Side-chain swaps in a minibinder against a bacterial thioesterase

A tyrosine on one of the target's helices, next to the edge of a β-sheet, was the landmark of this site. The target was a thioesterase sequence from a Flavobacteriales bacterium, and the binder was a 73-residue minibinder. All structures and binding outcomes here were computed, and none was measured.

Target: MYQKTHTEFFRIRYGETDRMGYAYYGHYAEFFEVARVEFLRKAGLSYKELEERGFLLPVYSYNVKFYKPAFYDDVITVEVKLTEVKASRLVFGYKTFNQDGIQLNEAQTTLVMVSKENGKPTRIPVFFRKLIFGE

Starting binder: DLEDLTREAMAEFARRLREAIEEAGGPPGLRLEVLFRDARGRPTHRITFVAQPPTPDDPDVRQTISWRLPPLN

Predicted structure:
């Protein structure tokens, strides 16, 4: 899965826009989360399975740069990629495009592997590293 | 849990930002710090949300939104 791109599609609903017809910023965090979760699930690694094994993978930081708005009834494409793997951290990159192929934003999330037992950062477990690198 | 608290804080930030955009007629600067406390009132977590307006340093960016979980002192 490392450096591979996964894509999710969203139709912008009326309740997801502001008075000016823009998709409001809080919904993008949800779109990125959905894309990330589905990316991991397709690679064989659901958040539920991580939790069952005693791990959590919370978001430590989030940054998005907005270039252009999305409007009601646009179909947006969210591309997600796992761009960096550290001892306890994963970095995901995102790019969003409208139906005309225009890039609307780019974003980054840093997630930290956390032991559920003590709530502290822990090394990414071997079974997860094997899935990341196709081993 | 912390993820649920972060979602609630983001929703509040999004509401305030939406209101600020409507009042200003465009993407303003906005900073919101959300402090979580335990049952004794002691701080446990602080989440800082930042919306930045366009700047000359990056003219293609209409707004940057970020948050992070900085350590408490």
């Amino acid at each position: 899965m490392y450096q591979k791109t996964h894509t999710e599609f969203f139709r912008i609903r009326y309740g997801e826009t502001d008075r000016m017809g823009y998709a409001y910023y809080g919904h993008y965090a949800e779109f990125f989360e959905v894309a990330r979760v589905e990316f991991l699930r397709k690679a064989g690694l659901s958040y539920k399975e991580l939790e069952e094994r005693g791990f959590l993978l919370p978001v430590y930081s989030y940054n998005v740069k907005f270039y252009k708005p999305a409007f009601y009834d646009d179909v947006i494409t969210v591309e997600v990629k796992l761009t960096e793997v550290k001892a306890s951290r994963l970095v995901f990159g995102y790019k969003t495009f409208n139906q005309d192929g225009i890039q609307l934003n780019e974003a980054q999330t840093t997630l930290v592997m956390v032991s559920k037992e003590n709530g502290k950062p822990t090394r990414i477990p071997v079974f997860f590293r094997k899935l990341i690198f196709g081993e | 849990d912390l993820e649920d608290l972060t979602r609630e804080a983001m929703a509040e930030f999004a509401r305030r930002l939406r209101e600020a955009i409507e009042e200003a007629g465009g993407p303003p600067g906005l900073r919101l710090e959300v402090l979580f406390r335990d049952a004794r009132g002691r701080p446990t977590h602080r989440i800082t949300f930042v919306a930045q307006p366009p700047t000359p340093d990056d003219p293609d960016v209409r707004q940057t939104i970020s948050w992070r979980l900085p350590p408490l002192n």

That tyrosine was the target's Tyr25, touched by binder Leu17 and Ile21 from the first helix and Gln63 and Ile65 from the third strand. This strand paired through backbone hydrogen bonds with target Tyr60, Tyr62, Val64 and Phe66. Salt bridges joined binder Arg7, Glu22 and Asp58 to target Glu33, Arg19 and Lys65, respectively. Each variant made two swaps in the best binder so far, the baseline, and was compared with it.

The first variant changed glutamate 3 to aspartate and isoleucine 65 to lysine, and predicted affinity fell steeply. Binder Glu3 had only grazed target Pro58 and Val59, whereas Ile65 had rested against target Tyr25 and Phe66. The variant could not be placed reliably. A charge beside those rings was the likelier culprit, though the swaps were not separated.

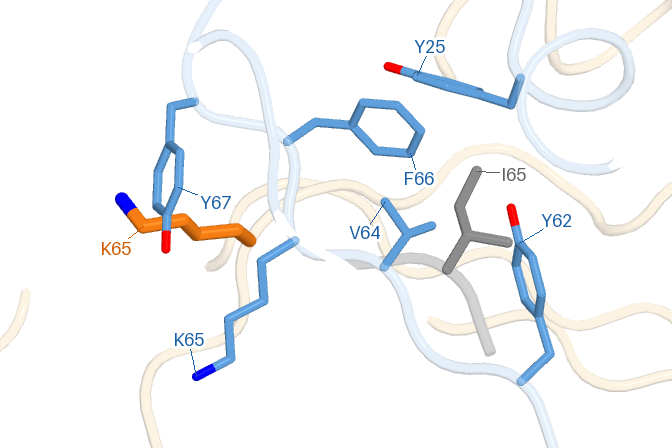
Isoleucine 65 to lysine, overlaid on the earlier pose near target Tyr25 and Phe66, with the old side chain gray, the new one orange and target residues blue. The close-ups each come from a single predicted structure, whose polar contacts are dashed; the text goes by what most predictions agree on, which may be fewer bonds.

With glycine 29 to alanine and aspartate 60 to glycine, the modelled complex seemed far more loosely bound. No dependable arrangement emerged. Both were binder loop residues, Gly29 making no lasting contact and Asp60 just brushing target Phe66 and Tyr67, so contacts did not explain the loss. Moving glycines may have disturbed the loops' shapes.

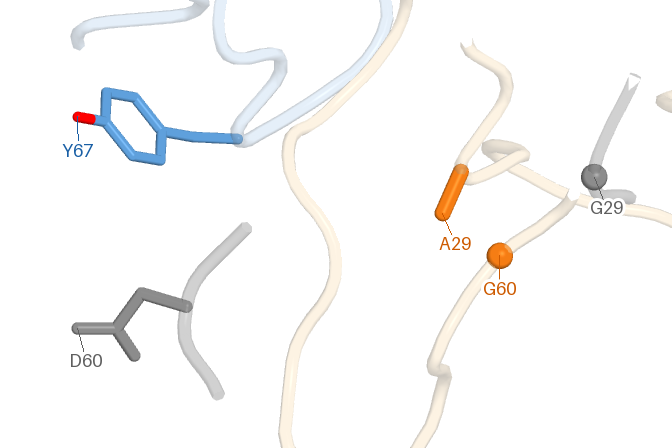
Aspartate 60 to glycine and glycine 29 to alanine, overlaid on the earlier pose with target Tyr67.

In the variant with glutamine 63 to leucine and arginine 68 to aspartate, predicted binding was much weaker than in the baseline. Binder Gln63 had hydrogen-bonded to target Tyr25, and Arg68 had lain against target Ser61. Leucine cannot make that side-chain bond, and aspartate reverses a charge and suits strands poorly. With the binding mode now uncertain, neither could be singled out.

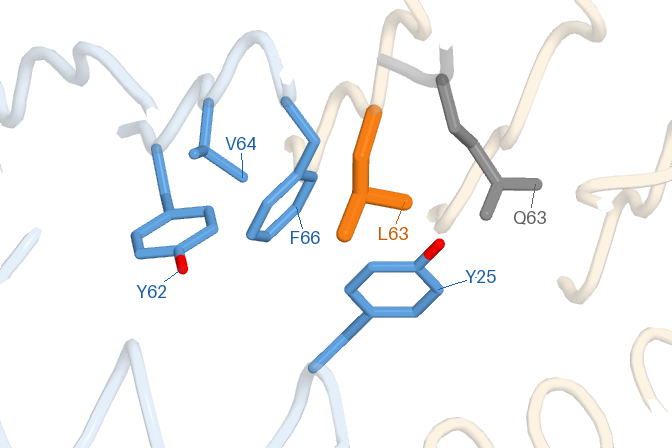
Glutamine 63 to leucine, overlaid on the earlier pose near target Tyr25 and Phe66.

The variant carrying arginine 7 to alanine and arginine 68 to glycine was expected to bind far less tightly. It had no trustworthy position on the target. Alanine could not replace binder Arg7's salt bridge to target Glu33, while glycine left no side chain to meet target Ser61 and may have loosened the pairing strand.

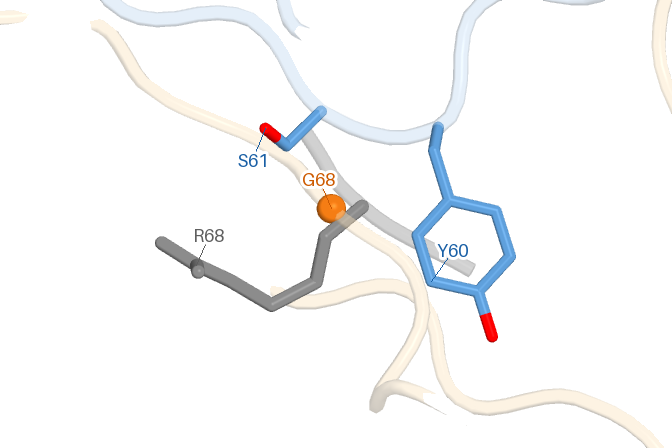
Arginine 68 to glycine, with target Tyr60 and Ser61.

After the swaps of leucine 17 to serine and isoleucine 21 to valine, predicted affinity decreased. Both original side chains had touched target Tyr25, and neither smaller replacement held any contact. Binder Ala14 shifted from target Tyr24 to Tyr25, and binder Glu22 lost some contact with target Arg19. The helix probably now offered the ring too little nonpolar surface.

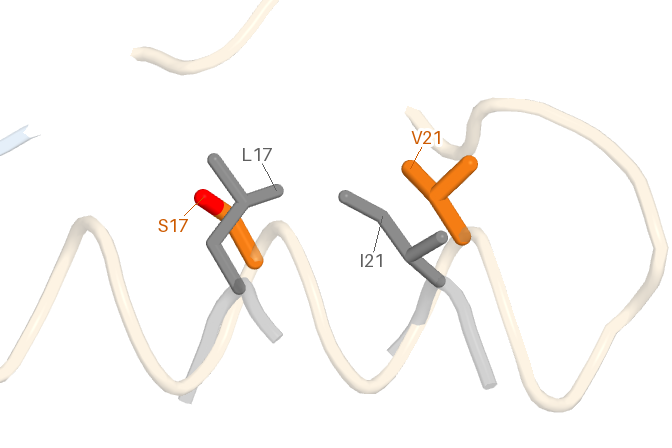
Isoleucine 21 to valine and leucine 17 to serine, with the old binder overlaid on the new pose and no target residue near enough to draw.

The binder was next modified by arginine 62 to methionine and glutamine 63 to arginine, and its computed affinity fell. Both positions kept their backbone bonds to target Phe66. Binder Met62 added contact with target Phe66 and Lys68, and Arg63 still hydrogen-bonded to target Tyr25. The contacts gave no clear reason, although a charge among aromatic rings may have been costly.

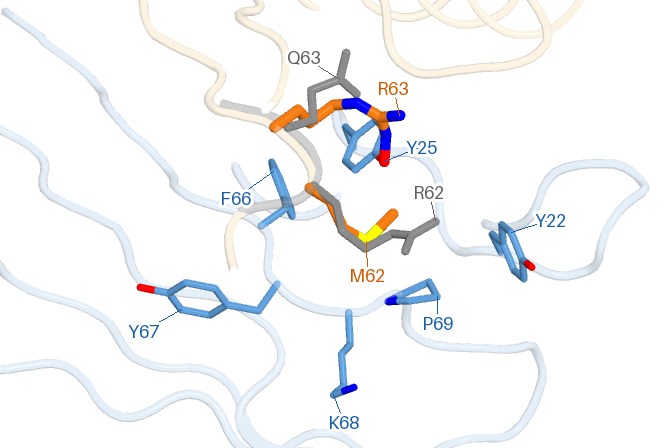
Arginine 62 to methionine and glutamine 63 to arginine, near target Tyr25, Phe66, Tyr67 and Lys68.

With glutamate 3 to proline and threonine 6 to isoleucine, the predicted complex seemed more loosely bound. Its geometry was unresolved. Binder Glu3 had only skimmed target Pro58 and Val59, and Thr6 had no regular partner, so lost contacts explained little. Proline and a branched side chain may have altered the start of the helix.

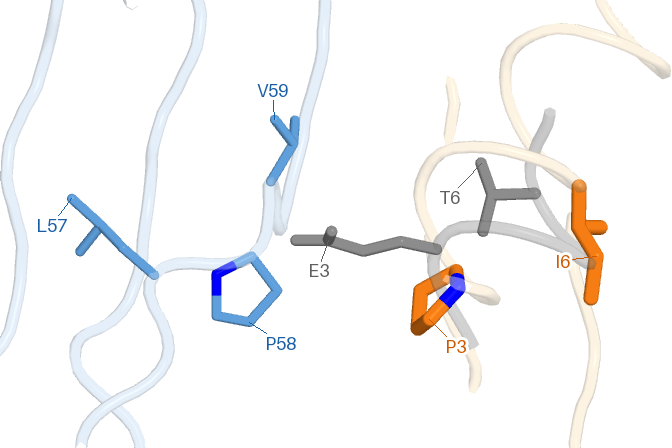
Glutamate 3 to proline and threonine 6 to isoleucine, overlaid on the earlier pose by target Leu57, Pro58 and Val59.

For isoleucine 21 to valine with glutamine 63 to methionine, the computed association was much weaker than the baseline's. No convincing placement was found. Both binder positions had touched target Tyr25, so shortening one while removing the other's side-chain hydrogen bond may have weakened the hold on that ring from two sides.

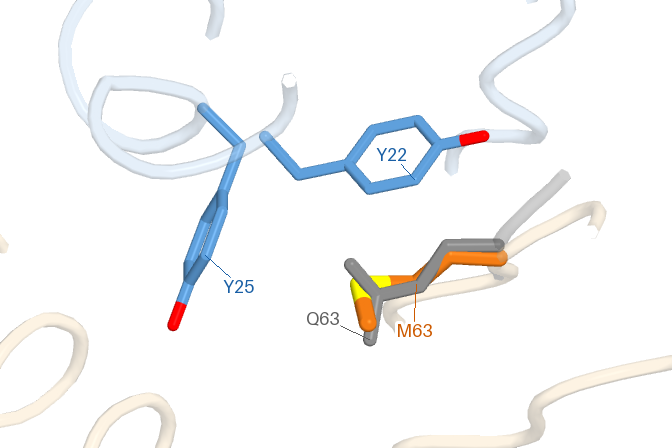
Glutamine 63 to methionine, with target Tyr22 and Tyr25.

The variant with arginine 7 to asparagine and isoleucine 65 to glutamate was predicted to bind far less tightly. It too could not be positioned with confidence. Neutral asparagine could not form a salt bridge with target Glu33, and glutamate, like lysine earlier, put a charge where isoleucine had met target Tyr25 and Phe66. Either might have sufficed.

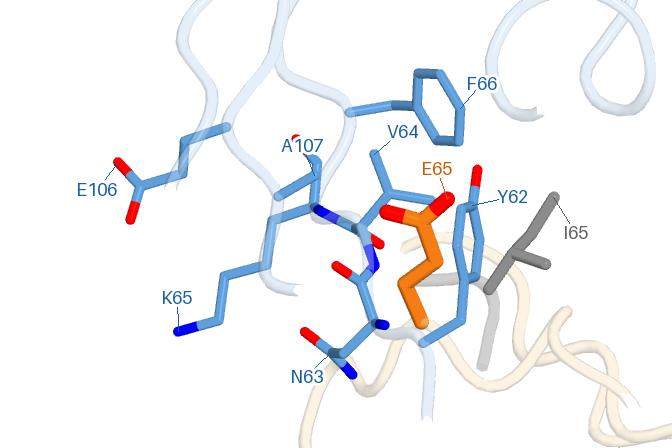
Isoleucine 65 to glutamate, overlaid on the earlier pose near target Val64, Lys65 and Phe66.

As a result of alanine 14 to methionine and proline 70 to arginine, predicted affinity increased greatly, and this became the baseline. Binder Ala14 had touched target Tyr24, whereas methionine lay against Tyr25 and Gly26, where a long nonpolar chain could plausibly fill the space a glycine leaves. Binder position 70 had no persistent contact before or after, but nearby Trp67 gained target Tyr60 and Ser61, and Pro71 gained Tyr60. Removing a proline may have let the strand settle, so credit could not be divided. Contacts from binder Leu17 to target Tyr25 and Glu22 to target Arg19 were lost.

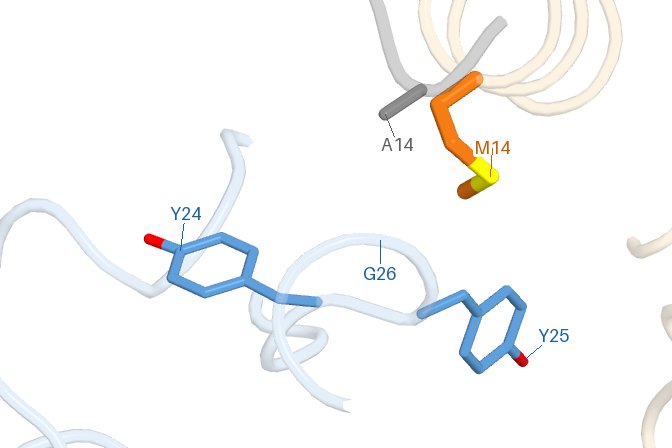
Alanine 14 to methionine, with target Tyr24, Tyr25 and Gly26.

On this baseline the swaps were glutamine 63 to leucine and tryptophan 67 to tyrosine, and predicted affinity rose. Both were carried forward. Binder Gln63 had by now lost its hydrogen bond to target Tyr25. Leucine touched both Tyr22 and Tyr25, a fitting environment for a nonpolar side chain, while binder Arg62 gained a hydrogen bond to Tyr25. The binder's new Tyr67 kept target Val59 and Tyr62 but released Tyr60 and Ser61. Leucine 63 had fared badly earlier, so its partner swap or the background evidently mattered.

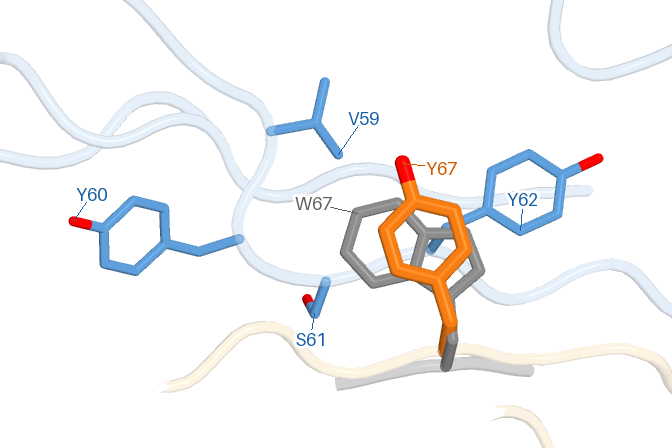
Tryptophan 67 to tyrosine, alongside target Val59, Tyr60, Ser61 and Tyr62.

With valine 61 to isoleucine and serine 66 to threonine, the modelled complex seemed less tightly bound. Binder position 61 still touched target Lys65 and Tyr67, and position 66 still touched target Asn63. However, binder Asp58 lost its salt bridge to target Lys65, Arg62 lost its bond to target Tyr25, and Leu63 traded target Tyr22 for Phe66. The added bulk may have nudged the loop and strand.

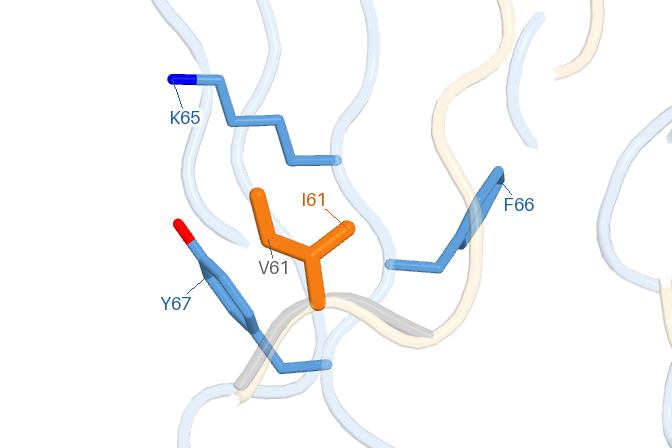
Valine 61 to isoleucine, with target Lys65, Phe66 and Tyr67.

In the variant with glutamate 3 to aspartate and methionine 10 to leucine, predicted binding was about as strong as in the baseline, which stayed in place. Binder Glu3 had sat near the equally negative target Glu33; aspartate instead touched target Pro58 and hydrogen-bonded to Val59's backbone. Binder Leu10 lost methionine's contact with target Tyr62 and only grazed Ala29. Gain and loss may have cancelled.

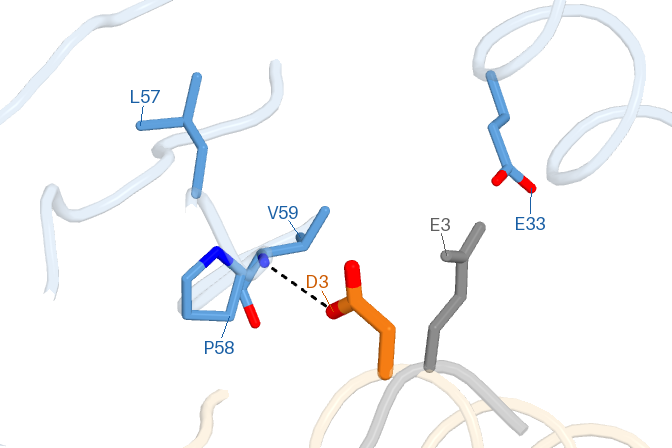
Glutamate 3 to aspartate, near target Glu33, Pro58 and Val59.

The variant with arginine 62 to leucine and proline 71 to arginine was expected to bind about as tightly as the baseline and was not kept. Binder Leu62 retained the backbone pairing with target Phe66 and contact with Tyr67, but gave up arginine's hydrogen bonds to Met20 and Tyr25. Binder position 71 moved from target Tyr60 to Pro121. Target Tyr22 lost its binder contacts, while new ones to Tyr24 and Phe66 perhaps compensated.

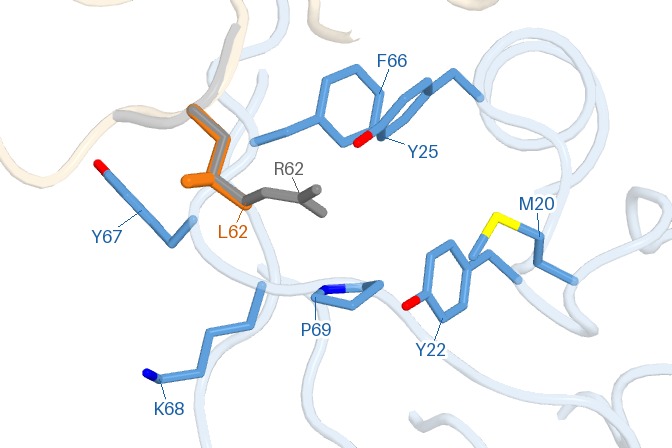
Arginine 62 to leucine, among target Met20, Tyr22, Tyr25, Phe66 and Tyr67.

After leucine 2 to valine and serine 66 to phenylalanine, computed affinity roughly held, leaving the baseline unchanged. Binder Val2 lost leucine's contact with target Pro58, and Phe66 of the binder met target Asn63 just as serine had. The large ring apparently found nothing further to grip.

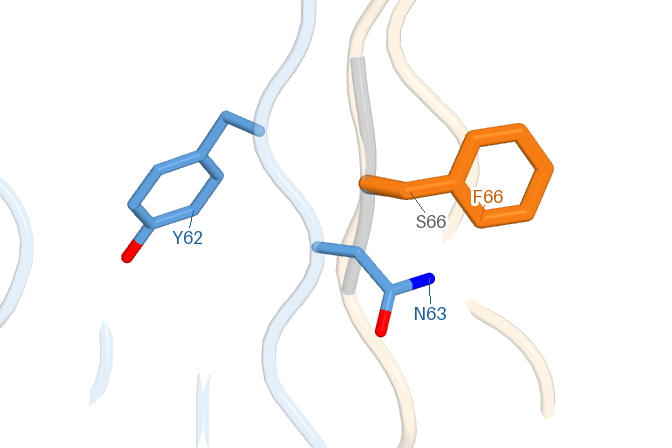
Serine 66 to phenylalanine, with target Tyr62 and Asn63.

The binder was then modified by methionine 10 to phenylalanine and arginine 62 to leucine, and predicted affinity held about steady, so neither was adopted. Binder Phe10 kept target Tyr62 and added Gly26 and Ala29, small residues that leave room for a ring. Binder Leu62 again lacked arginine's side-chain hydrogen bonds, and contacts again shifted from target Tyr22 toward Tyr24 and Phe66.

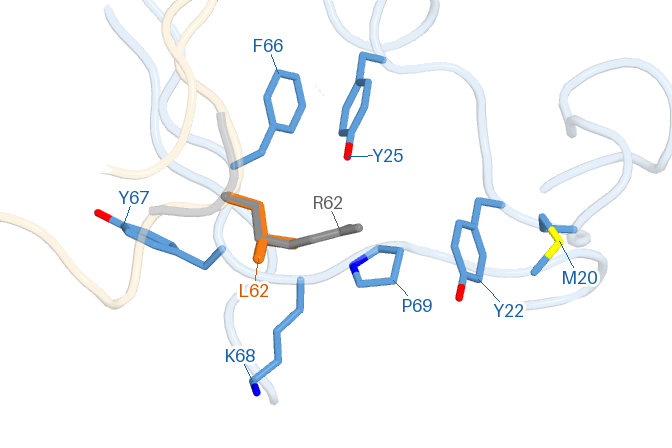
Arginine 62 to leucine, near target Tyr22, Tyr25, Tyr67 and Lys68.

With isoleucine 21 to glycine and valine 61 to methionine, the predicted complex seemed more loosely bound. Glycine lost the binder's Ile21 contact with target Tyr22, and binder Pro27 also left that ring. Binder Met61 merely brushed target Phe66 and Tyr67, where valine had sat against Lys65 and Tyr67. As with isoleucine there, the salt bridge from binder Asp58 to target Lys65 disappeared, suggesting that valine's size suited this loop.

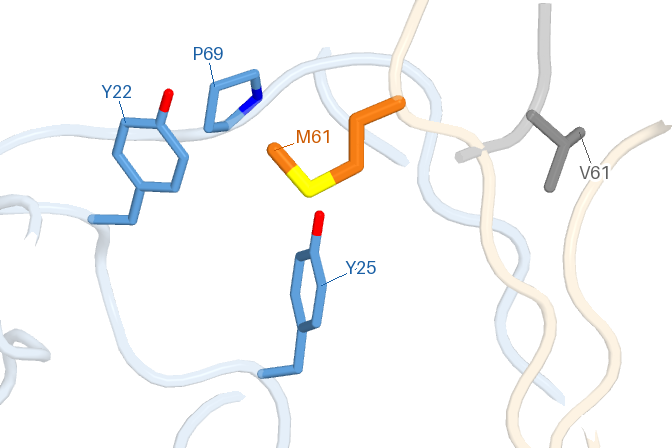
Valine 61 to methionine, with the old binder overlaid on the new pose near target Tyr22, Tyr25 and Pro69.

In the variant with leucine 2 to valine and arginine 62 to valine, modelled binding about matched the baseline, which was retained. Binder Val2 again let go of target Pro58, and contacts with target Tyr22 dropped away. Binder Val62 kept the backbone bond to target Phe66 and touched Phe66 and Tyr67, so the main chain probably mattered more here than arginine's reach.

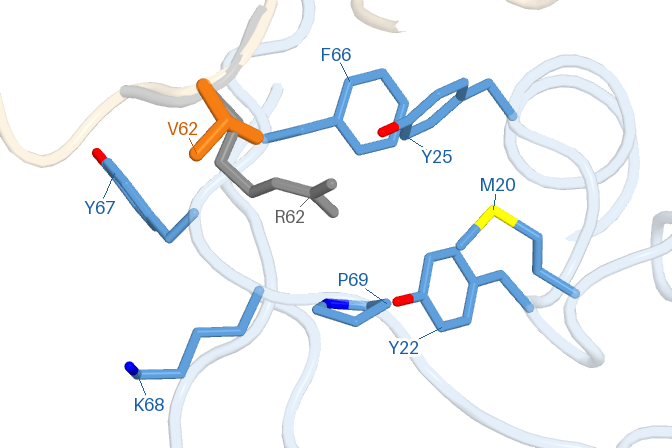
Arginine 62 to valine, near target Tyr22, Tyr25, Phe66 and Tyr67.

The best design therefore carried alanine 14 to methionine, glutamine 63 to leucine, tryptophan 67 to tyrosine and proline 70 to arginine. It had a confidently modelled interface and was predicted to bind far better than the start.

Final binder: DLEDLTREAMAEFMRRLREAIEEAGGPPGLRLEVLFRDARGRPTHRITFVAQPPTPDDPDVRLTISYRLRPLN

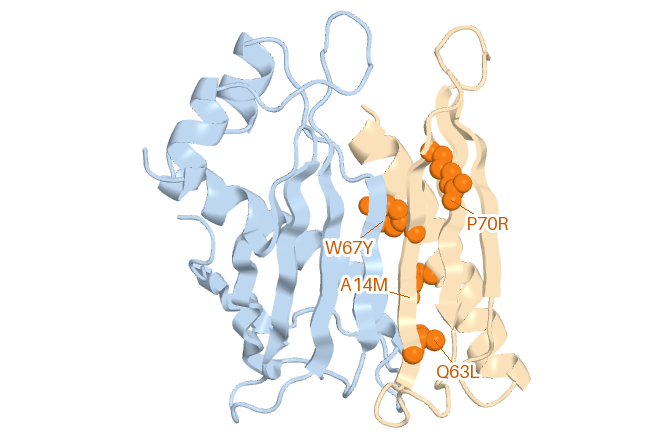
The whole final complex, with the target pale blue, the binder pale orange and side chains differing from the start as orange spheres.

The predictions favored a binder strand paired with the target's edge from Tyr60 to Phe66, together with nonpolar cover for target Tyr22, Tyr25 and Gly26. On the binder, that meant methionine at 14, isoleucine at 21 and 65, leucine at 63, an aromatic ring at 67 and arginine in place of proline at 70. They also favored keeping binder Arg7 opposite target Glu33, and a compact Val61 with Asp58 opposite target Lys65. Binder positions 2, 10, 62 and 71 looked more forgiving. The changes to avoid were charges at binder 63 or 65, smaller side chains at 21, larger ones at 61, and glycine or aspartate at 68, though each of these came paired with another swap and its blame remained an inference.